# Designing a minibinder against RsmD

The target was 16S rRNA (guanine(966)-N(2))-methyltransferase RsmD from an Omnitrophica bacterium.

Target sequence: MTPDKKYLKMRIIAGEYRGRRIKQPASGETRPTKDRVREAVFNMIAGQVPGAYVLDLFSGSGAYALEALSRGAEKAVMIENDRLCVDAIKENVKVLGAGGRSEVIEADVFGSVEGLNAKKEQFDLIFADPPYKKDMVKKALIIVNHYDILKHIGFFILEHHVDEDIPGIEGNVSLYKQKTYGKTAISVFKKND

Starting minibinder: MRRRTPEEVERAIERFLREIRDAPERFREVVRADVERYRRIQRNGGVNRYGDTMDADDFVDYLEIAAYGQSRSVRNAVARLRRALQ

Co-folded model of the target and the binder:
């Protein structure tokens, strides 16, 4: 049996797992576009990844979290509510041998973040690549800004469409830098002092 | 606004590298990688293989992110580099 029909392969770009292929459920954008954006993100935050405690909201295949682990992150928590995505994340974690540094939560992102906050868990890096729906980008920003889950020297990295209107919020985080790659934008928020 | 010559940019970068020579090795490794990436992009007409740009502000922003949580001395060195490249 060859499972290649339901999945695409993505490639870990750098670090311990460099060149390893992992499963991604078939959907949406081409592999070169995703590789371009992920490479750009990790070039930008390279100095913050070693030893980092990582949270990946709307994790998909686990691409951001697994790249971070490959580059020396200490631990990654991956939240995803789609069963196909969760199955792919679990298989990818198994294949890479990353189980000791990974936690996969099959649940709603918003309830999960509330639960992490209640346990007083905090993260050095938070990634979010929410689905292209009218409210999801704003909701992701709101929950990270509302809950105290980002460490003092931490960064929140939000992937979104260039046309998405990102509000200028004043709370736990503030917009530090935005960069575009075709139709995709990356907004980087830092923790306020 | 006056553009910096390549020679002025290189002098500013080399001064910055000297100013951070006593910073933690992990930070210095990130800086060297960022500097190499910036130099390579500038040699390739200011674009990478995807056509993405990295101008002087991007370069310093990446260094500033790496310097987040570092000593005041390191953060001040990054600020001086930004002024030198403006």
């Amino acid at each position: 049996m060859t499972p290649d029909k339901k999945y695409l392969k993505m490639r870990i770009i750098a670090g311990e797992y460099r060149g390893r292929r992992i499963k991604q459920p078939a959907s949406g954008e081409t592999r070169p576009t995703k590789d371009r954006v992920r490479e750009a993100v990790f070039n930008m935050i390279a100095g913050q990844v070693p030893g980092a405690y990582v949270l990946d909201l709307f994790s998909g295949s686990g691409a951001y979290a697994l790249e971070a682990l490959s580059r020396g992150a200490e631990k990654a928590v991956m939240i995803e509510n789609d069963r196909l995505c969760v199955d792919a994340i679990k298989e990818n974690v198994k294949v890479l041998g990353a189980g000791g540094r990974s936690e996969v939560i099959e649940a709603d992102v918003f309830g999960s973040v509330e639960g992490l906050n209640a346990k007083k868990e905090q993260f050095d890096l938070i990634f979010a690549d929410p689905p292209y729906k009218k409210d999801m980008v704003k909701k992701a920003l709101i929950i990270v800004n509302h809950y105290d889950i980002l460490k003092h020297i931490g960064f929140f990295i939000l992937e979104h469409h260039v046309d998405e209107d990102i509000p200028g919020i004043e709370g736990n985080v503030s917009l530090y830098k935005q960069k575009t790659y075709g139709k995709t934008a990356i907004s980087v928020f830092k923790k306020n002092d | 606004m006056r553009r910096r010559t390549p020679e002025e940019v290189e002098r500013a970068i080399e001064r910055f590298l000297r100013e951070i020579r006593d910073a933690p090795e992990r930070f210095r490794e990130v800086v060297r990688a960022d500097v190499e990436r910036y130099r390579r992009i500038q040699r390739n007409g200011g674009v990478n293989r995807y056509g993405d740009t990295m101008d002087a502000d991007d370069f310093v922003d990446y260094l500033e992110i790496a310097a987040y949580g570092q000593s005041r001395s390191v953060r001040n060195a990054v600020a001086r580099l930004r002024r030198a490249l403006q």

Every structure here was generated by a model, and every effect on binding was predicted from those structures rather than measured.

## The second and third helices

We began in the binder's third helix, with aspartate 61 to leucine. The aspartate lay against the target's Lys177 and formed a salt bridge with it. The modelled interaction got much weaker, and no reliable pose emerged. Leucine cannot pair with a charge, so losing that bridge was the likely cause.

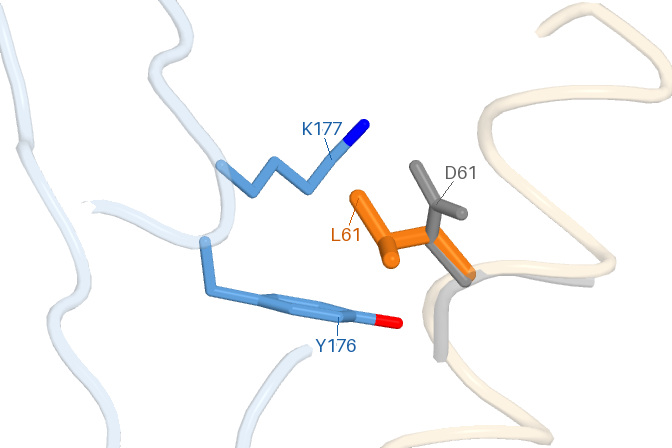
Aspartate 61 to leucine, overlaid on the earlier pose by Tyr176 and Lys177, with the old side chain gray, the new one orange and target residues blue. Dashes in these pictures mark polar contacts in a single prediction; only those that persist from model to model count as bonds in the text.

Further along that helix came alanine 66 to isoleucine, at a spot that only grazed the target's Gly47 and Gln48. This variant was a far poorer predicted binder and could not be placed with confidence. There may have been too little room for a bulky, branched side chain.

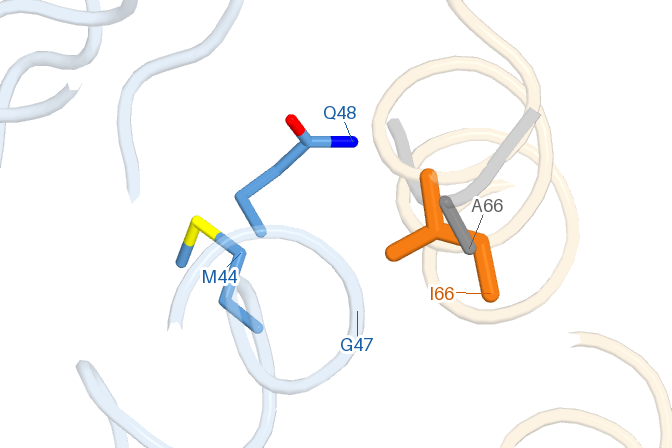
Alanine 66 to isoleucine, overlaid on the earlier pose near the target's Met44, Gly47 and Gln48.

In the second helix, we paired arginine 26 to serine with arginine 37 to lysine. Arg26 brushed the target's Pro50, while Arg37 rested on its Asn43 and hydrogen-bonded to it. The result was expected to be a much weaker binder, again without a dependable pose. Either mutation could have been responsible.

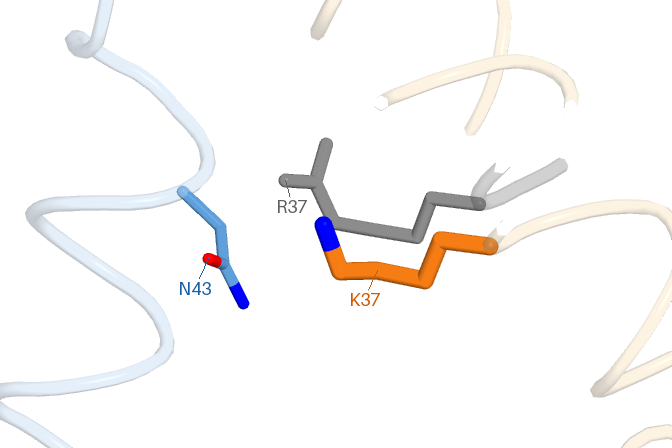
Arginine 37 to lysine, with the target's Asn43.

Next was aspartate 57 to glutamate, at a third-helix position with no lasting target contact. The modelled interaction got stronger, and this variant became the reference. Glu57 made no steady contact either, although the binder's Tyr62 now leaned on the target's Lys177. Glutamate generally suits helices better than aspartate, so the benefit may have been indirect.

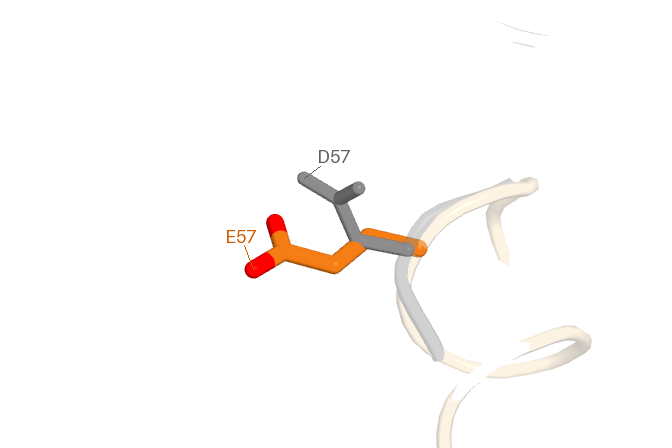
Aspartate 57 to glutamate, with no target residue close enough to draw.

## The rim and the nonpolar patch

Now take arginine 26 to leucine together with glutamine 70 to arginine. In the reference, Arg26 lay on the target's Pro50, and Gln70, in the loop after the third helix, held no steady contact. This was a better predicted binder, so both mutations were carried into a new reference. Leu26 stayed on Pro50, a natural nonpolar partner, and Arg70 hydrogen-bonded to the backbone of the target's Gly47. Either could have helped.

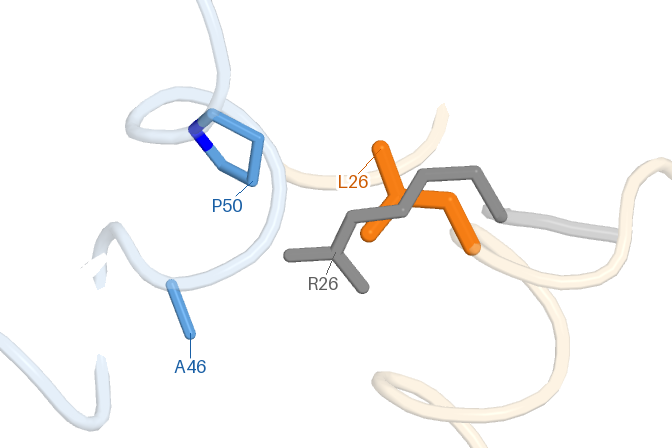
Arginine 26 to leucine, near the target's Ala46 and Pro50.

We then combined tyrosine 62 to arginine with arginine 70 to lysine. The tyrosine sat against the target's Asn43, Met44 and Lys177, and Arg70 made that backbone hydrogen bond. The modelled interaction weakened sharply, leaving no trustworthy pose. Putting a positive charge where a ring had met methionine and lysine was a plausible problem, though the pair could not establish that.

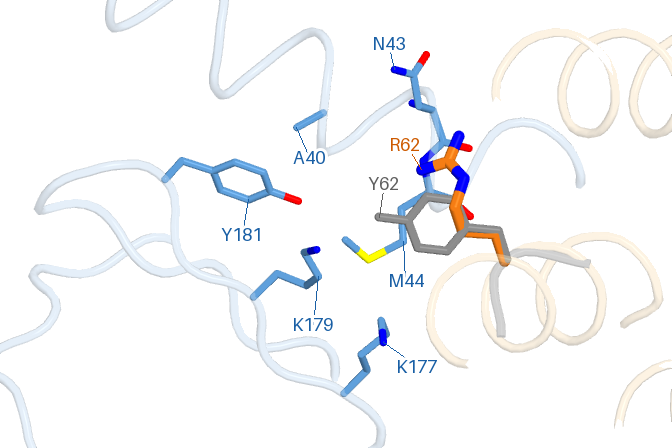
Tyrosine 62 to arginine, overlaid on the earlier pose near the target's Asn43, Met44, Lys177 and Lys179.

Two loop mutations followed, aspartate 52 to histidine and tyrosine 68 to leucine. Asp52 formed a salt bridge with the target's Arg36 and touched its Tyr181. Tyr68 covered the target's Ile153 and Phe155, with a backbone hydrogen bond to Gln48. The variant was expected to be a far weaker binder, and its placement was uncertain. It gave up both a negative charge and an aromatic ring, and either loss might have mattered.

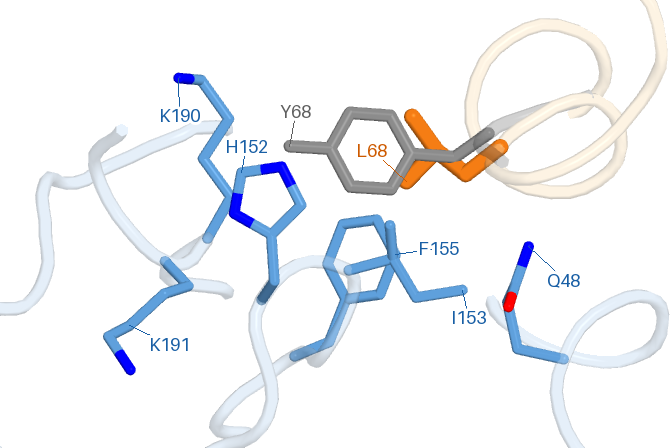
Tyrosine 68 to leucine, overlaid on the earlier pose near the target's Gln48, Ile153 and Phe155.

What about arginine 37 to methionine with isoleucine 65 to valine? Arg37 was the partner of the target's Asn43. Ile65, in the third helix, nestled against the target's Ile45, Phe155 and Tyr176, with a backbone hydrogen bond to Gln48. This was a much poorer predicted binder. Met37 still touched Asn43 but lost the hydrogen bond, and Val65 traded Tyr176 for Met44. Contacts around the target's Lys177 and Lys179 also rearranged. The missing bond and the smaller side chain probably shared the cost, though neither was tested alone.

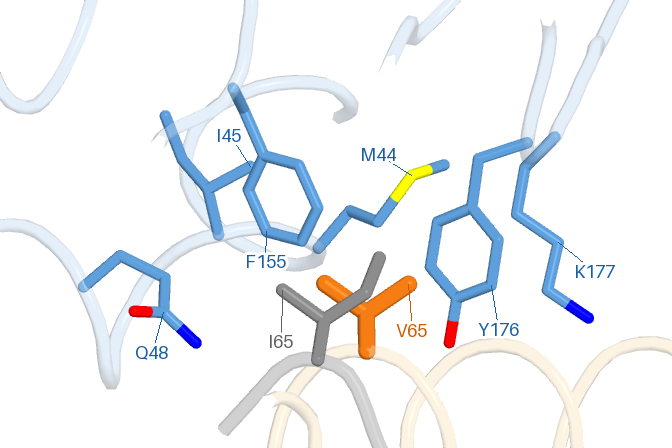
Isoleucine 65 to valine, among the target's Met44, Ile45, Phe155 and Tyr176.

## Pro50, Tyr176 and the binder's loops

Another variant joined leucine 26 to isoleucine with methionine 54 to glutamate. Leu26 rested on the target's Pro50, and Met54, in a loop, just reached its Lys179. The modelled interaction got weaker. Neither new residue kept a steady contact, so the glutamate found no salt bridge. The binder's Val30 also left the target's Ala46, and Arg37 lost its hydrogen bond to Asn43. Despite new contacts elsewhere, the second helix seemed less well seated.

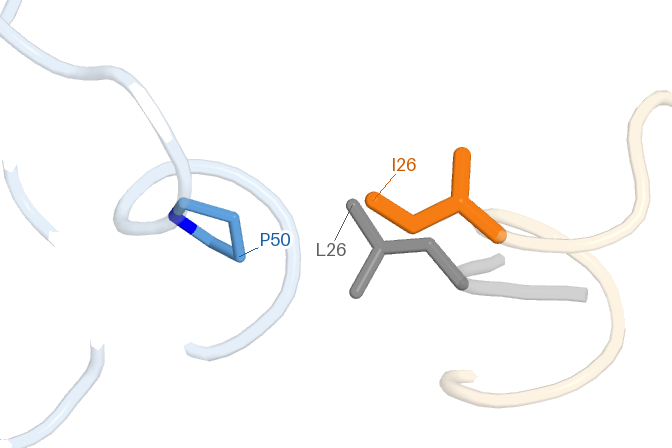
Leucine 26 to isoleucine, beside the target's Pro50.

Leucine 26 to isoleucine, at the Pro50 contact, came up again with glutamate 64 to asparagine. Glu64, in the third helix, lay along the target's Tyr176 and hydrogen-bonded to it. This variant was expected to be a weaker binder. Ile26 did touch Pro50 this time. Asn64 kept the hydrogen bond but not the packing, and the binder's Tyr62 slipped off the target's Lys177. A shorter, neutral residue may have suited this lysine-rich area less well, but Ile26 remained a suspect too.

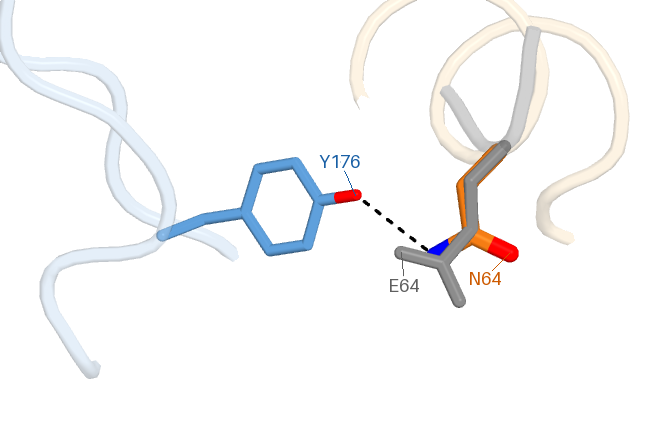
Glutamate 64 to asparagine, beside the target's Tyr176.

Then came aspartate 61 to alanine and tyrosine 68 to glutamine, changing the binder's partner for the target's Lys177 and its ring on Ile153 and Phe155. The outcome was a far poorer predicted binder with no convincing pose. That fitted the earlier variants at both positions, although their shares could not be separated.

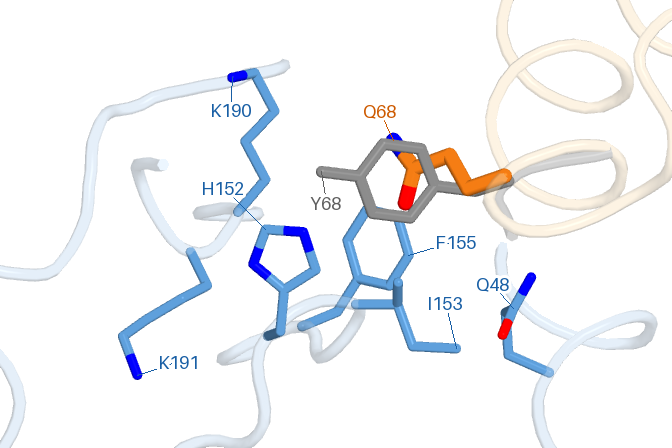
Tyrosine 68 to glutamine, overlaid on the earlier pose near the target's Gln48, Ile153 and Phe155.

A single reversion, arginine 70 to glutamine, addressed the residue bonded to the backbone of the target's Gly47. The modelled interaction became much weaker, and the pose was no longer reliable. So Arg70 mattered in this reference, perhaps through its long reach and its hydrogen-bond donors. Earlier designs had docked with Gln70, however, so the need apparently depended on the surrounding sequence.

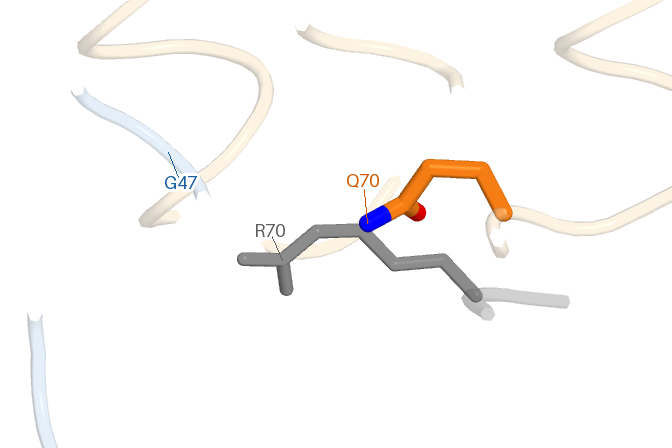
Arginine 70 to glutamine, with the target's Gly47.

With asparagine 48 to aspartate, we changed a binder loop residue that had no steady target contact. The modelled interaction stayed about the same, and the reference stood. Asp48 found no partner either, which probably explained why the added charge made little difference.

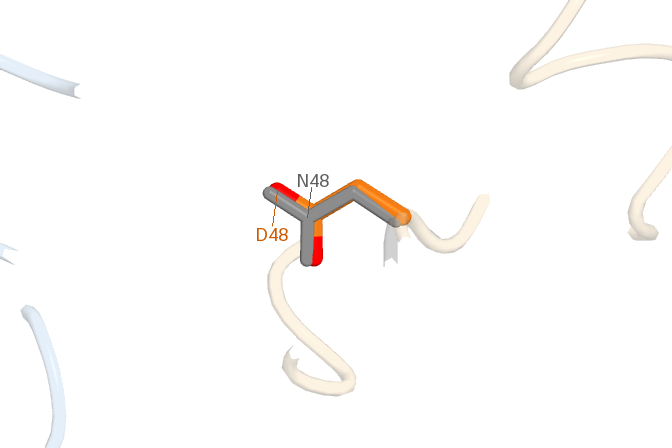
Asparagine 48 to aspartate, with no target residue close enough to draw.

## The target's helical face and neighbouring strands

Consider arginine 49 to glutamate alongside isoleucine 65 to valine. Arg49, in a binder loop, formed a salt bridge with the target's Glu39, and Ile65 sat on its Ile45, Phe155 and Tyr176. The variant was a poorer predicted binder. Glu49 now put a negative charge next to Glu39, while Val65 left Tyr176 and touched Met44 and Lys177. Repulsion was a likely contributor, though the valine could also have cost something.

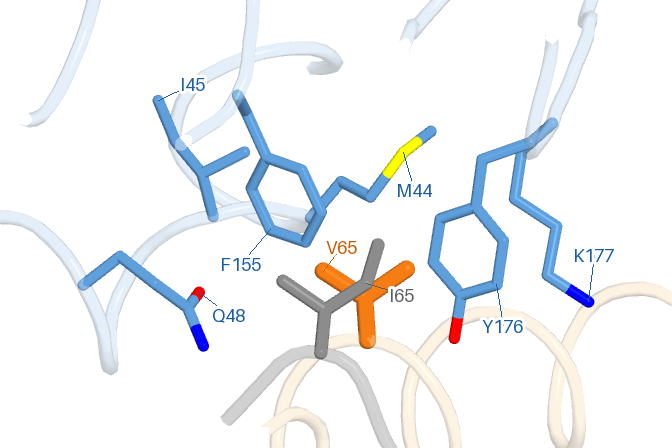
Isoleucine 65 to valine, among the target's Met44, Ile45, Phe155, Tyr176 and Lys177.

We also tried arginine 37 to lysine with alanine 66 to serine. Arg37 bonded to the target's Asn43, and Ala66 skimmed its Gly47 and Gln48. This was expected to be a weaker binder. Yet Lys37 preserved the Asn43 contacts, and Ser66 settled against Gly47, with hydrogen bonds to that residue's backbone and to Gln48. The contacts did not explain the decline.

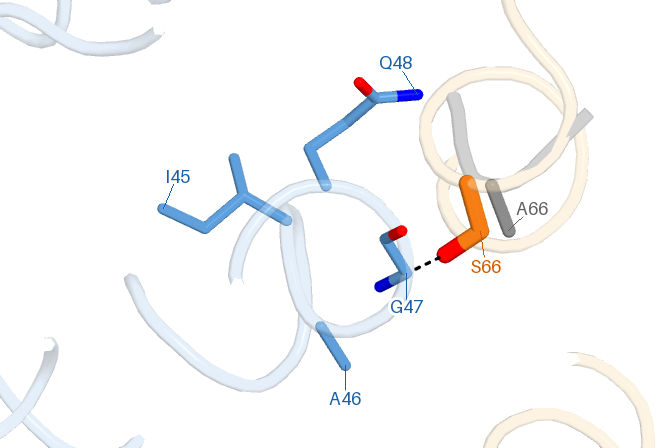
Alanine 66 to serine, near the target's Ile45, Ala46, Gly47 and Gln48.

Tyrosine 62 to arginine then appeared alone, replacing the ring that lay on the target's Asn43, Met44 and Lys177. The modelled interaction got far weaker, with no credible pose. This mutation was therefore damaging even with Arg70 intact. Arginine probably covered Met44 less well, and its charge may have been repelled by the nearby lysines.

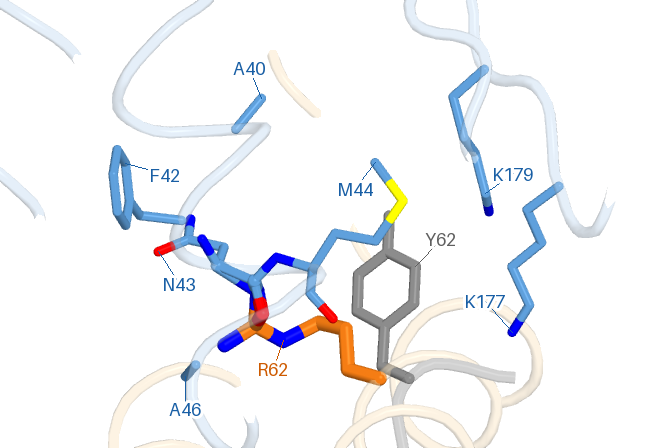
Tyrosine 62 to arginine, near the target's Asn43, Met44, Lys177 and Lys179.

Next we paired glutamate 25 to proline with methionine 54 to phenylalanine. Glu25, in the second helix, had no steady target contact, and Met54 only grazed the target's Lys179. This variant was expected to be a stronger binder and became the reference. Neither new residue made a lasting contact. The binder's Asp61 gained a salt bridge to Lys179, and Glu64 took over from Asp58 in pairing with Lys177, while Asp52 left the target's Tyr181 and Thr53 lost a backbone hydrogen bond to Lys179. Similar shifts had accompanied poorer variants, so they did not explain the gain. A change in the binder's own shape or stiffness was one possibility.

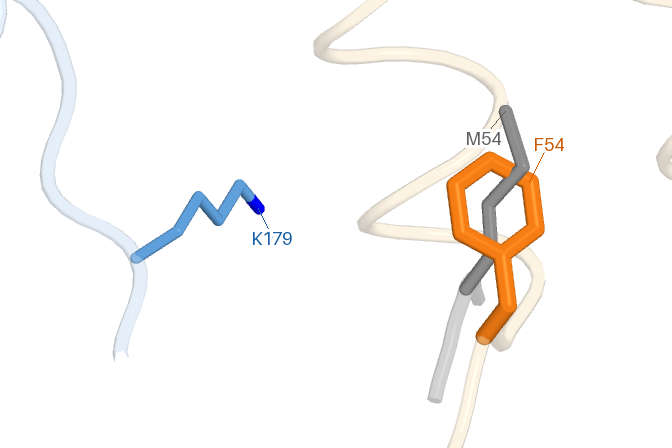
Methionine 54 to phenylalanine, with the target's Lys179.

Then we took isoleucine 65 to lysine and tyrosine 68 to arginine. By now Ile65 lay against the target's Met44, Ile45, Phe155 and Lys177, and Tyr68 against its Ile153, Phe155, Tyr176 and Lys190. The variant was a much poorer predicted binder and had no dependable pose. Positive charges were presumably ill suited to a nonpolar patch bordered by lysines.

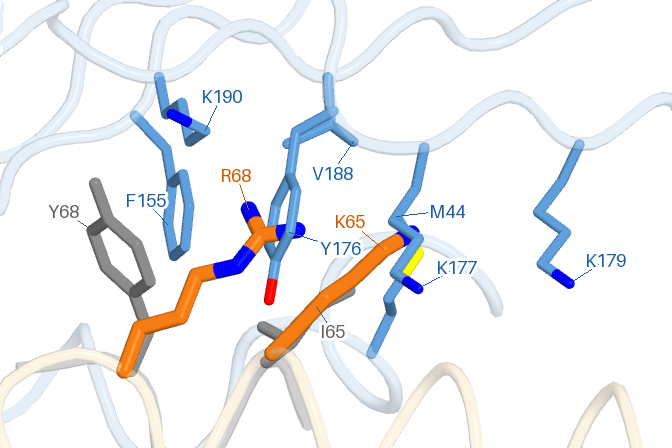
Isoleucine 65 to lysine and tyrosine 68 to arginine, overlaid on the earlier pose near the target's Met44, Phe155, Tyr176, Lys177 and Lys190.

## What this target wants

The best design overall was the reference carrying Pro25, Leu26, Phe54, Glu57 and Arg70. It had a confidently modelled interface and was expected to be a far stronger binder than the start.

Final minibinder: MRRRTPEEVERAIERFLREIRDAPPLFREVVRADVERYRRIQRNGGVNRYGDTFDAEDFVDYLEIAAYGRSRSVRNAVARLRRALQ

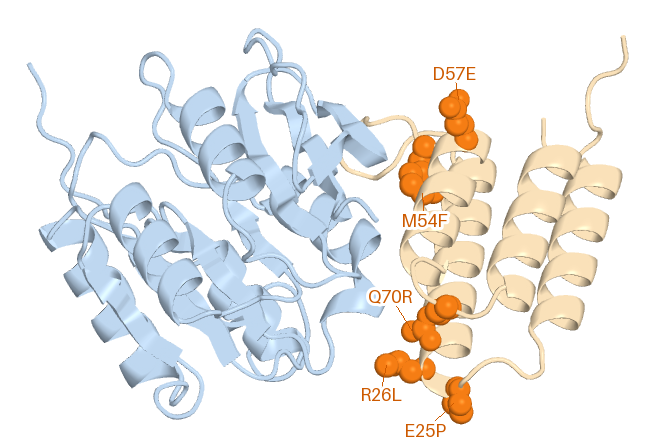
The whole final complex, with the target pale blue, the binder pale orange and the side chains changed from the start as orange spheres.

The predictions favored a nonpolar centre, with binder Tyr62 on the target's Asn43 and Met44, Ile65 on Met44, Ile45 and Phe155, and Tyr68 on Ile153 and Phe155. Only Tyr62 was tested alone, but every variant that replaced any of them fared worse.

Around that centre, they favored complementary charges. Binder Asp58, Asp61 and Glu64 met the target's Lys177 and Lys179, Asp52 met Arg36, and Arg49 met Glu39. At the rim, they favored keeping the binder's Arg37 on Asn43, Leu26 on Pro50 and a small alanine at position 66. They also favored Arg70, even though its bond to Gly47 was not among the final model's contacts. Glu57 and the Pro25 and Phe54 pair were predicted to help without steadily touching the target.

What the predictions argued against was positive charge in the nonpolar centre, bulk at binder position 66, a negative charge facing the target's Glu39, and giving up the binder's Asp61.